Biochemist: This site on VapC, a tRNA(fMet)-specific endonuclease from Planctomycetota, mixes greasy side chains with charged ones. How can an antibody cover it without paying too much to strip water from the charges?

The target: MNAIDTNILIYAVDTEEPEKSAKAIELLRRLSTEPVPLIVPWQVAVEFLACLRRWENAKRISRSQSQRYLAEFLMPMPIVHPSTKVLQASLELSSRHSLSHWDSLLLAACIEAGVQSLYSEDMSHGGTYDSVQIVNPFC

The starting Fv: VH: QITLKESGPTLVKPTQTLTLTCTFSGFSLNSWGLQISWIRQPPGKALEWLASINYQDKKYNNPSLKSRLTVTKDTSKNQVVLTMTNMDPVDTATYYCARFEIIRIINLFDAIWGQGTLVTVSS VL: DIQMTQSPSSLSTSVGDRVTITCRASQDIGNYLAWYQQKPGKAPKLLIYAASNLESGVASRFSGSGSGTDFTFTISSLQPEDVATYFCQQYESYSWTFGQGTKLEIK

Predicted complex (target, then binder):
């Protein structure tokens, strides 16, 4: 499976970052056509929603736009929920790899889901965490 | 490589039911945001959308054709099937299946068409 | 239903000329408009989406503009391989509609 990190979703809707937005949208087009399934980890979905709410509160987007991004972009995506085993697995990953709390949780959820490639700007390109390879689509 | 191919009869008599099969490869029908659509083109005339089925099995039919249309999918066979009842000579057209992916709010759009199959309706 | 009115219905012009084709929607469709090229006996090919976004691998002489109800497709310098029928499609609604097409010929 392929998975995407929160910044990929944020860039796809970010009118203030036109170059990264175009790259994120092209990545989503490519991944959606591949035989390998694309999934969105639950943590990524809730972080994206939090970003939409921050933009709404700052009046960067309207409530109507926020609801459209939720209903038309995020909710149709193949969102995957983690089991409680991810909690313990994240602690083990953090101790092995010097990862942040949220990165450890994300990777643990990806490993449980059978993700082979995680597309992320914020994690080291080409890095591998157990069975998950990190791919930075912007470099 | 994404491909779609239409198959079925090329000649149909008036009042008969047309069944067309779209066989595809290079993508999954269960992939997010995808739909398969049937579109026809009468000789020398505009394209007309007929029916769609999406990755969640939601179906849409052209209201001008009402209950004449049925669209189904079989993910295990990589097939989408169109059934059109009560064929008439005015239904003579090239029939296409096409793969669409559309997320309007982010200006994402993709469209890949099959080669088309000509269906002639005559007595 | 959203009606798409395309003009002209046919056009004959010379290699190197600028070609302009228009589509008008019966109601505001934002920028949810695509342009296609269809050569005889072949499937439609996507050229432009979201009114102005050039599809990957499409020559830069093709362009689109407009929003709302009035849309323009342009070939900046016509080439021999551009002989085809061109048509627009709105995708504002799930009930898609297409322009009647413009048959483009040389000479």
């Amino acid at each position: 499976m392929n998975a995407i990190d929160t910044n990929i979703l944020i860039y796809a809707v970010d009118t203030e970052e036109p170059e990264k937005s175009a790259k994120a949208i092209e990545l989503l087009r490519r991944l959606s056509t591949e035989p390998v399934p694309l999934i969105v980890p639950w943590q990524v979905a809730v972080e994206f929603l939090a970003c939409l709410r921050r933009w709404e509160n700052a009046k960067r987007i309207s409530r109507s736009q926020s609801q459209r991004y939720l209903a038309e972009f995020l909710m149709p995506m193949p969102i995957v929920h983690p089991s409680t085993k991810v909690l313990q697995a994240s602690l083990e990953l953090s101790s092995r790899h010097s990862l942040s709390h949220w990165d450890s949780l994300l990777l643990a959820a990806c490993i449980e889901a059978g993700v082979q490639s995680l597309y992320s700007e914020d994690m080291s390109h080409g890095g591998t965490y157990d069975s998950v390879q990190i791919v930075n689509p912007f470099c | 490589q994404i491909t779609l191919k239409e198959s079925g009869p090329t000649l149909v008599k008036p009042t008969q039911t047309l069944t067309l099969t779209c066989t595809f490869s290079g993508f999954s029908l269960n992939s997010w945001g995808l739909q398969i659509s049937w579109i026809r083109q009468p000789p020398g005339k505009a394209l007309e959308w007929l029916a769609s089925i999406n990755y969640q099995d939601k179906k849409y039919n052209n209201p001008s054709l009402k209950s004449r249309l049925t669209v189904t999918k079989d993910t295990s066979k990589n097939q989408v099937v169109l059934t059109m009842t009560n064929m008439d000579p005015v239904d003579t057209a090239t029939y296409y299946c096409a793969r669409f992916e559309i997320i309007r709010i982010i200006n994402l759009f993709d469209a890949i068409w099959g080669q088309g199959t000509l269906v002639t309706v005559s007595s | 239903d959203i009606q798409m009115t395309q003009s002209p219905s046919s056009l004959s012009t010379s290699v190197g000329d600028r070609v302009t084709i228009t589509c008008r929607a019966s109601q505001d469709i934002g920028n949810y408009l695509a342009w296609y090229q269809q050569k005889p006996g072949k499937a439609p090919k996507l050229l432009i989406y979201a009114a102005s976004n050039l599809e990957s691998g499409v020559a830069s002489r093709f362009s689109g503009s407009g929003s709302g109800t009035d849309f323009t497709f342009t070939i900046s310098s016509l080439q021999p391989e551009d002989v085809a029928t061109y048509f627009c499609q709105q995708y504002e609604s799930y009930s898609w509609t297409f322009g009647q097409g413009t048959k483009l010929e040389i000479k």

Structural biologist: We can compare candidates with the baseline, the best design so far. However believable, these structures and binding effects are computed, not measured. Numbering is sequential along each chain; H: and L: mark the antibody's heavy and light chains, and target residues have no prefix.

Biochemist: Take H:p.Tyr55Ser, H:p.Ile103Tyr and H:p.Leu108Trp. H:Tyr55 hydrogen-bonds to Pro76's backbone, H:Ile103 touches Phe73, and H:Leu108 lies against Ile25 and Arg29.

Structural biologist: This candidate is predicted to bind more weakly than the start, with no reliable pose. A lost hydrogen bond or crowding by the larger rings could be responsible.

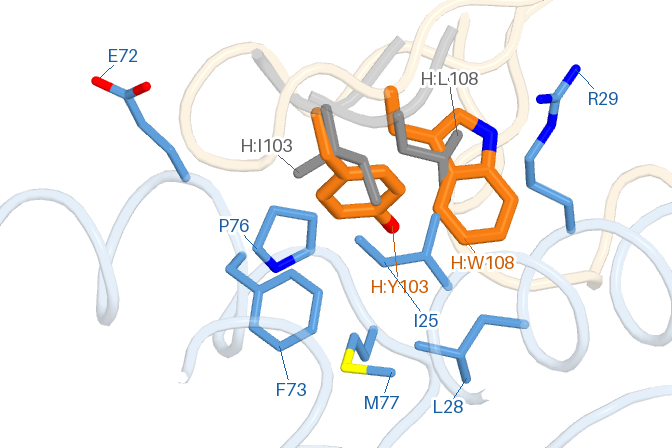
H:p.Leu108Trp and H:p.Ile103Tyr near Ile25, Arg29 and Phe73, with old side chains gray, new ones orange and target residues blue. Each close-up shows one of several predicted models, with close polar atoms joined by dashes; the text follows the consensus of the predictions, so the two can differ.

Biochemist: What about H:p.Ile106Leu with H:p.Phe109Asp? H:Ile106 contacts Ile25 and Phe73, while H:Phe109's backbone hydrogen-bonds to Arg29.

Structural biologist: The pair is predicted to weaken binding. Its placement is uncertain, but altered branching and added charge may unsettle CDR-H3.

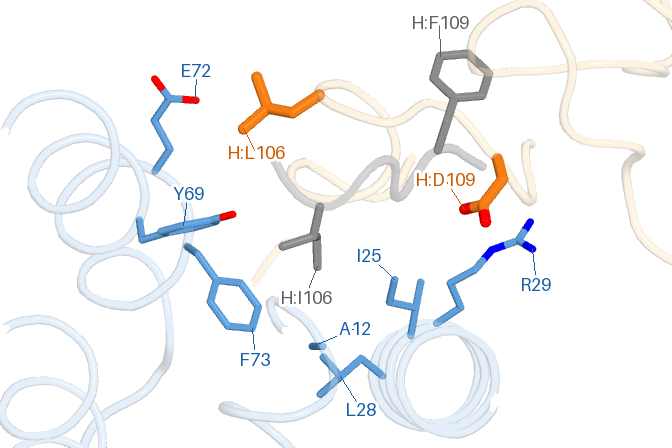
H:p.Ile106Leu and H:p.Phe109Asp overlaid on the baseline pose, near Ile25, Arg29 and Phe73.

Biochemist: And H:p.Ser28Leu, H:p.Ile103Val and H:p.Arg104Gln? Of the old residues, only H:Ile103 has a steady contact, with Phe73.

Structural biologist: This candidate is predicted to bind much more tightly and becomes the baseline. H:Leu28, in CDR-H1, meets Pro35 and Pro37; H:Val103 grazes Glu72 and Phe73; H:Gln104 makes no lasting contact. H:Arg99 also gains a hydrogen bond to Ser32, and H:Leu108 reaches the target's Leu28. Covering the nonpolar proline rings plausibly helps, though no change is isolated.

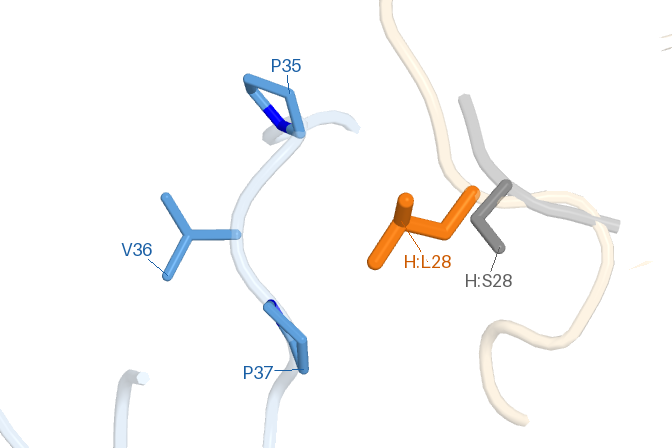
H:p.Ser28Leu beside Pro35, Val36 and Pro37.

Biochemist: H:Arg99 now bonds to Ser32's backbone and side chain, and H:Ile105 rests against Arg68, Tyr69 and Glu72. What do H:p.Arg99Ser and H:p.Ile105Asp do?

Structural biologist: They are predicted to weaken binding greatly, and no dependable pose emerges. Serine may be too short, and aspartate costly to bury near Glu72.

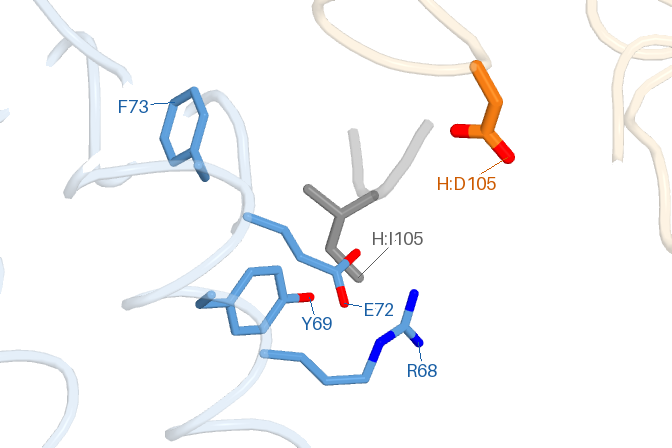
H:p.Ile105Asp overlaid on the baseline pose, near Arg68, Tyr69 and Glu72.

Biochemist: Consider H:p.Phe109Glu and H:p.Asp110Thr. Both old residues hold Arg29, by a backbone hydrogen bond and a salt bridge respectively.

Structural biologist: That candidate is predicted to bind far more weakly. Its contacts are unresolved, but an acid moved one position along may be unable to replace the salt bridge.

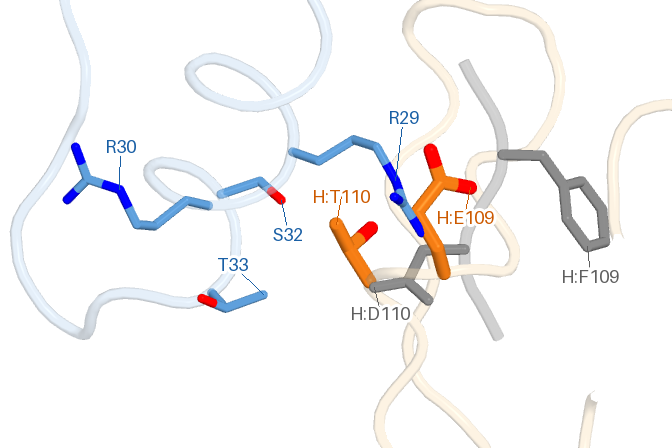
H:p.Asp110Thr and H:p.Phe109Glu overlaid on the baseline pose, near Arg29 and Arg30.

Biochemist: How about H:p.Glu101Tyr with H:p.Ile106Thr? H:Glu101 hydrogen-bonds to Ser32, and H:Ile106 spans Ile25 and Phe73.

Structural biologist: Together they are predicted to weaken binding sharply. H:Tyr101 bonds to Ser32's backbone and touches Thr33, but H:Thr106 keeps only Phe73. H:Arg99 loses its Ser32 bonds, and H:Ile105 loses Glu72. Both tyrosine's bulk and threonine's smaller nonpolar surface could contribute.

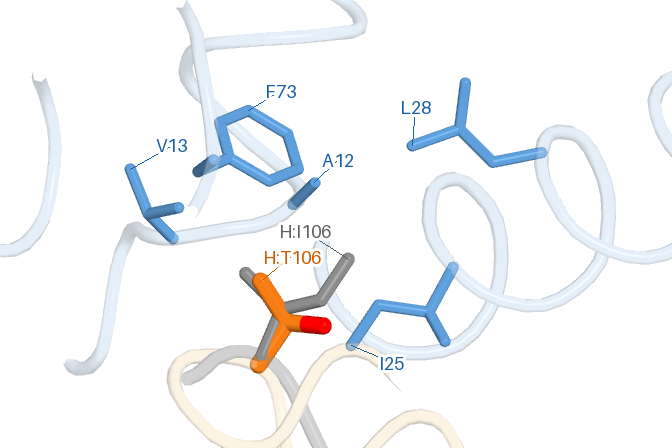
H:p.Ile106Thr near Ile25, Leu28 and Phe73.

Biochemist: Suppose H:p.Glu101Tyr and H:p.Phe109Asp join H:p.Ser31Gln. H:Glu101 bonds to Ser32, H:Phe109 to Arg29, and H:Ser31 just brushes Ser32.

Structural biologist: The antibody is predicted to bind much more weakly, in a different pose. H:Gln31 bonds to Arg29's backbone and touches Thr33, H:Tyr101 leans on Arg29, and H:Asp109 skims Ala22 and Ile25. These contacts apparently cannot replace the earlier arrangement.

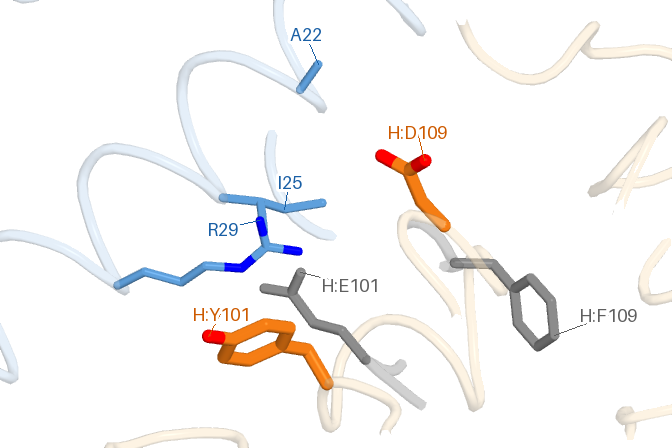
H:p.Glu101Tyr and H:p.Phe109Asp near Ala22, Ile25 and Arg29, with the baseline overlaid on the candidate's pose.

Biochemist: What does H:p.Ile105Lys do alone, where isoleucine meets Arg68, Tyr69 and Glu72?

Structural biologist: It is predicted to weaken binding severely, leaving no trustworthy pose. Although lysine could pair with Glu72, I infer that this helical patch prefers a nonpolar partner, consistent with the aspartate candidate.

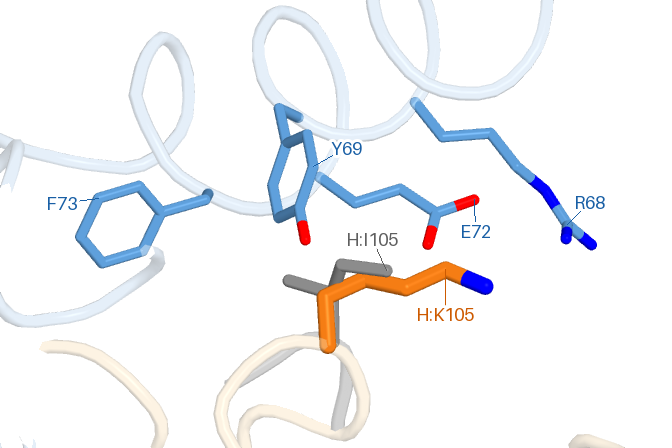
H:p.Ile105Lys near Arg68, Tyr69, Glu72 and Phe73.

Biochemist: And H:p.Glu101Thr, replacing the glutamate that touches and bonds to Ser32?

Structural biologist: This change is predicted to strengthen binding greatly and enters the baseline. Threonine only brushes Ser32 and Thr33, while H:Arg99 gains Thr33 and loses its bond to Ser32's side chain. Those contacts hardly explain the gain; avoiding a partly buried carboxylate might.

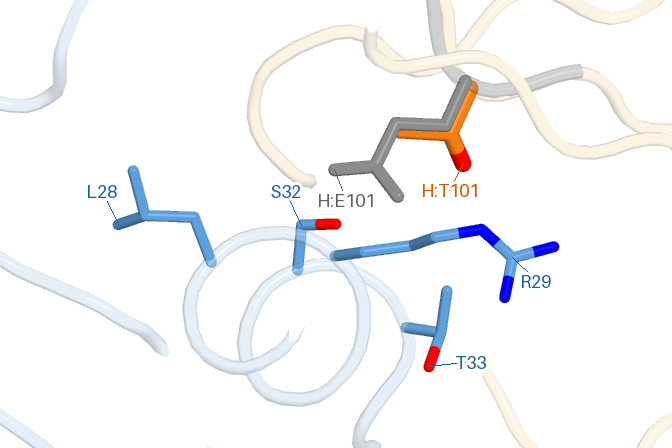
H:p.Glu101Thr near Arg29, Ser32 and Thr33.

Biochemist: Take H:p.Leu28Ile, H:p.Ser31Thr and H:p.Val103Ala. Currently H:Leu28 covers Pro35 and Pro37, H:Ser31 bonds to Ser32's backbone, and H:Val103 grazes Glu72 and Phe73.

Structural biologist: The candidate is predicted to bind more weakly. H:Ile28 keeps only Pro37, H:Thr31 touches Ser32 without that bond, and H:Ala103 has no stable contact. Small losses probably accumulate.

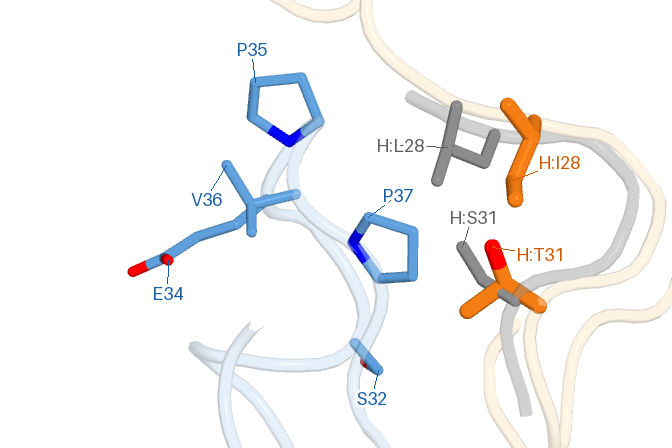
H:p.Leu28Ile and H:p.Ser31Thr near Ser32, Pro35 and Pro37.

Biochemist: What if H:p.Leu28Val and H:p.Ser31Asn, at those same proline and Ser32 contacts, accompany H:p.Leu108Asp? H:Leu108 sits against the target's Ile25, Leu28 and Arg29.

Structural biologist: These are predicted to weaken binding substantially. Without a reliable pose, I can only suspect that a charge beside Ile25 and shorter reach toward the prolines are costly.

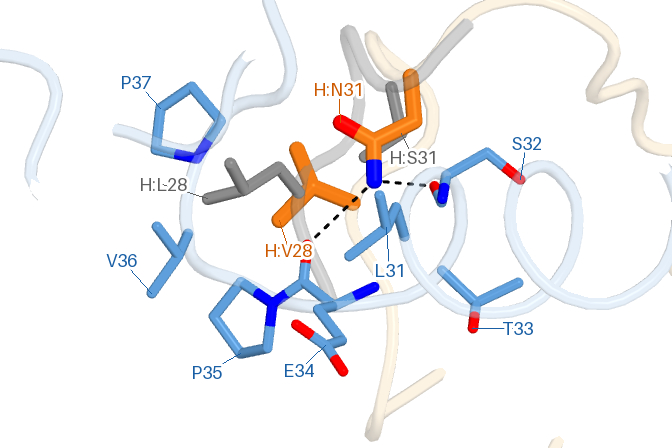
H:p.Ser31Asn and H:p.Leu28Val near Ser32, Pro35 and Pro37.

Biochemist: How do H:p.Phe100Tyr, H:p.Ile105Val and H:p.Phe109Tyr fare? H:Phe100 has no steady contact, H:Ile105 touches Arg68, Tyr69, Glu72 and Phe73, and H:Phe109's backbone bonds to Arg29.

Structural biologist: Predicted binding is about unchanged, so the baseline stays. All three positions behave as before, presumably because the chemistry is similar. H:Leu28 loses both prolines and H:Trp32 loses Pro78, with no evident net cost, which the contacts don't explain.

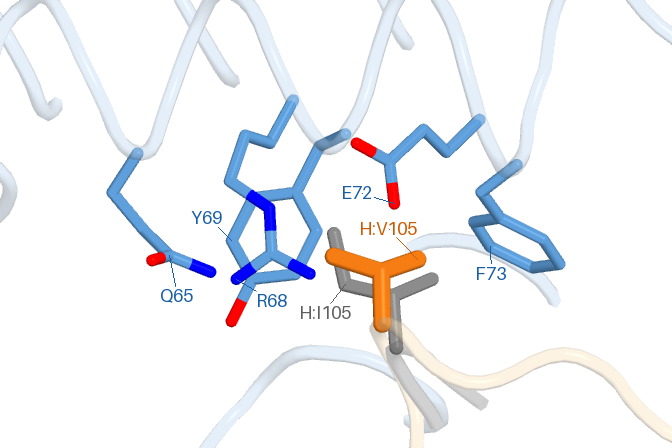
H:p.Ile105Val near Arg68, Tyr69, Glu72 and Phe73.

Biochemist: And H:p.Gln35Gly with H:p.Thr101Leu? H:Gln35 lacks steady target contact, and H:Thr101 skims Ser32 and Thr33.

Structural biologist: With both, the antibody is predicted to bind more tightly, giving a new baseline. H:Leu101 nestles against Arg29, Ser32 and Thr33, and H:Trp32 gains a backbone hydrogen bond to Ser32. Fuller packing without charge is a likely reason, though H:Gly35, still off the target, could contribute indirectly.

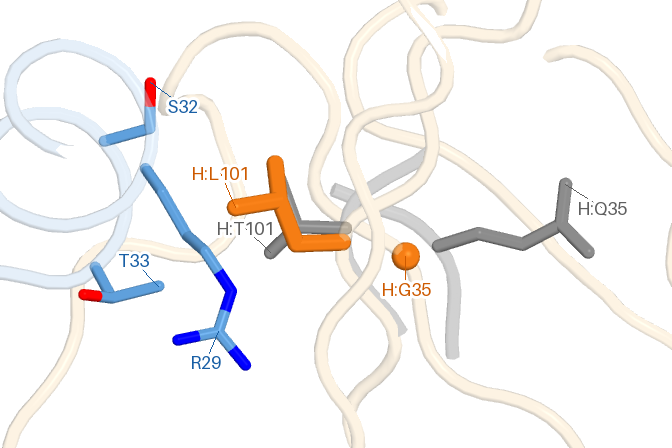
H:p.Thr101Leu and H:p.Gln35Gly shown with Arg29, Ser32 and Thr33.

Biochemist: What happens with H:p.Leu101Met, given leucine's contacts with Arg29, Ser32 and Thr33?

Structural biologist: Methionine is predicted to weaken binding. It keeps Arg29 and Ser32 but loses Thr33, and H:Trp32's backbone bond disappears. Leucine's branched shape may fit better than a flexible chain.

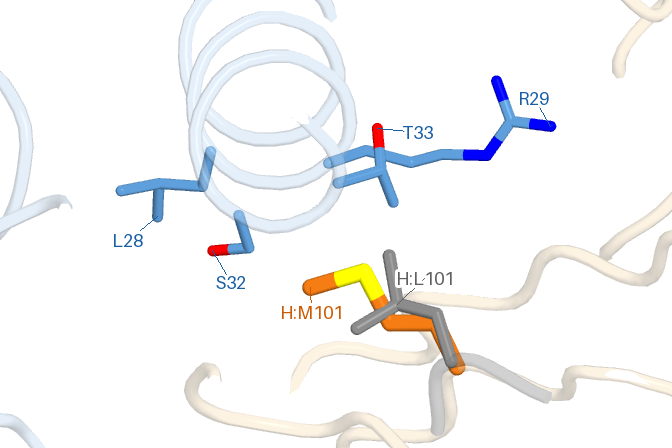
H:p.Leu101Met near Arg29, Ser32 and Thr33.

Biochemist: And H:p.Arg99Thr? That arginine now touches only Thr33.

Structural biologist: The candidate is predicted to bind about equally well, and the baseline keeps arginine. H:Thr99 makes no persistent contact and H:Leu108 loses the target's Leu28. Perhaps in compensation, H:Ile2 reaches Thr33 and H:Ser31 bonds to Ser32's backbone.

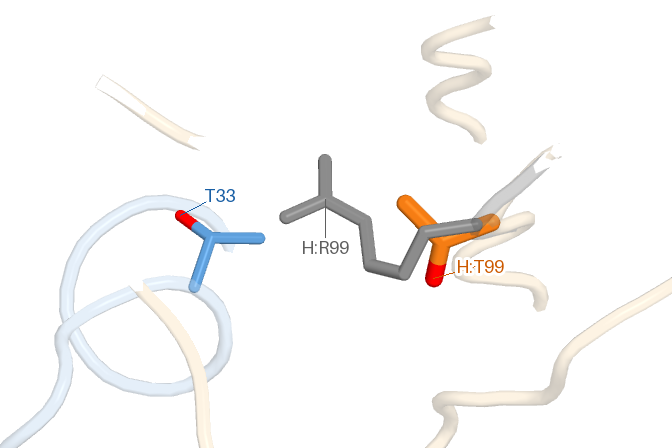
H:p.Arg99Thr near Thr33.

Biochemist: Consider H:p.Leu101Ile, H:p.Ile105Phe and L:p.Tyr49Phe. H:Leu101 contacts Arg29, Ser32 and Thr33; H:Ile105 contacts Arg68, Tyr69, Glu72 and Phe73; framework L:Tyr49 hydrogen-bonds to Glu26 and touches Arg29.

Structural biologist: This combination is predicted to bind far more weakly, and the pose shifts. H:Phe105 adds Val13, but H:Ile101 keeps only Thr33, and L:Phe49, lacking the hydroxyl, disengages. Despite gains elsewhere, H:Trp32 loses Pro76 and its Ser32 bond, and H:Leu28 loses Pro35. The bulkier H:Phe105 may displace the antibody, though any of these changes could contribute.

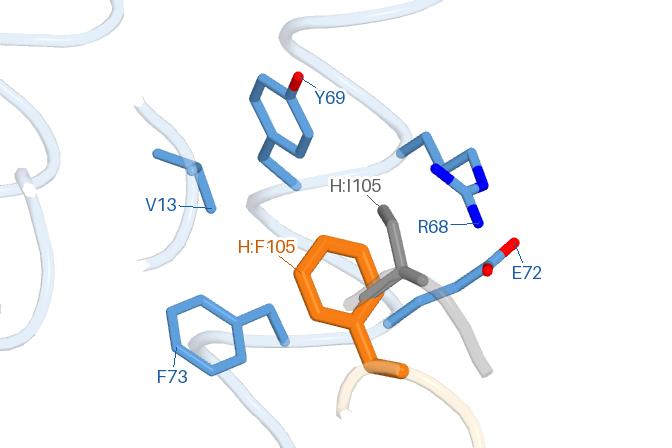
H:p.Ile105Phe near Val13, Tyr69 and Phe73.

Biochemist: Which design is best overall?

Structural biologist: The one carrying H:p.Ser28Leu, H:p.Gln35Gly, H:p.Glu101Leu, H:p.Ile103Val and H:p.Arg104Gln. It is predicted to bind much more tightly than the start, with a confidently modelled interface.

Its sequence: VH: QITLKESGPTLVKPTQTLTLTCTFSGFLLNSWGLGISWIRQPPGKALEWLASINYQDKKYNNPSLKSRLTVTKDTSKNQVVLTMTNMDPVDTATYYCARFLIVQIINLFDAIWGQGTLVTVSS VL: DIQMTQSPSSLSTSVGDRVTITCRASQDIGNYLAWYQQKPGKAPKLLIYAASNLESGVASRFSGSGSGTDFTFTISSLQPEDVATYFCQQYESYSWTFGQGTKLEIK

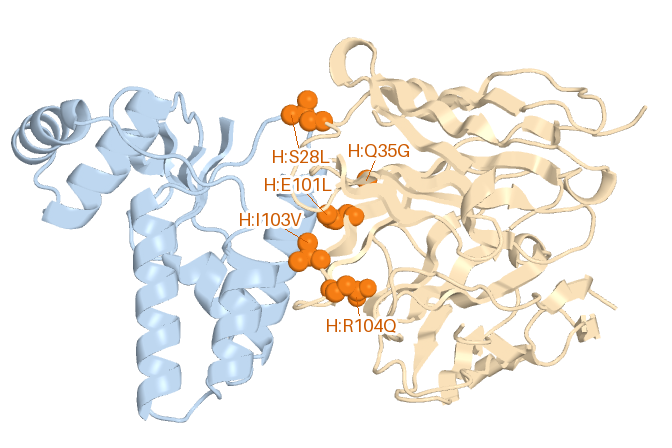
The whole complex, with the target pale blue, the antibody pale orange and side chains differing from the start as orange spheres.

Biochemist: So what does this target want?

Structural biologist: The predictions favor nonpolar packing, with polar partners for Arg29 and Glu26. Aromatic H:Trp32 covers the target's Leu28, Phe73 and Pro76 through Pro78. Aliphatic H:Ile105, H:Ile106 and H:Leu108 cover the helices, and H:Leu28 meets Pro35 through Pro37. At H:101, threonine is favored over glutamate, and leucine over methionine. Arg29 takes salt bridges from H:Asp110 and L:Glu55 plus a backbone bond from H:Phe109, while L:Tyr49 bonds to Glu26.

The clearest things to avoid are glutamate at H:101 and lysine at H:105. Combined changes also argue, less directly, against acids at H:105, H:108 or H:109, large rings at H:101, H:105 or H:108, and removing H:Asp110's charge or L:Tyr49's hydroxyl.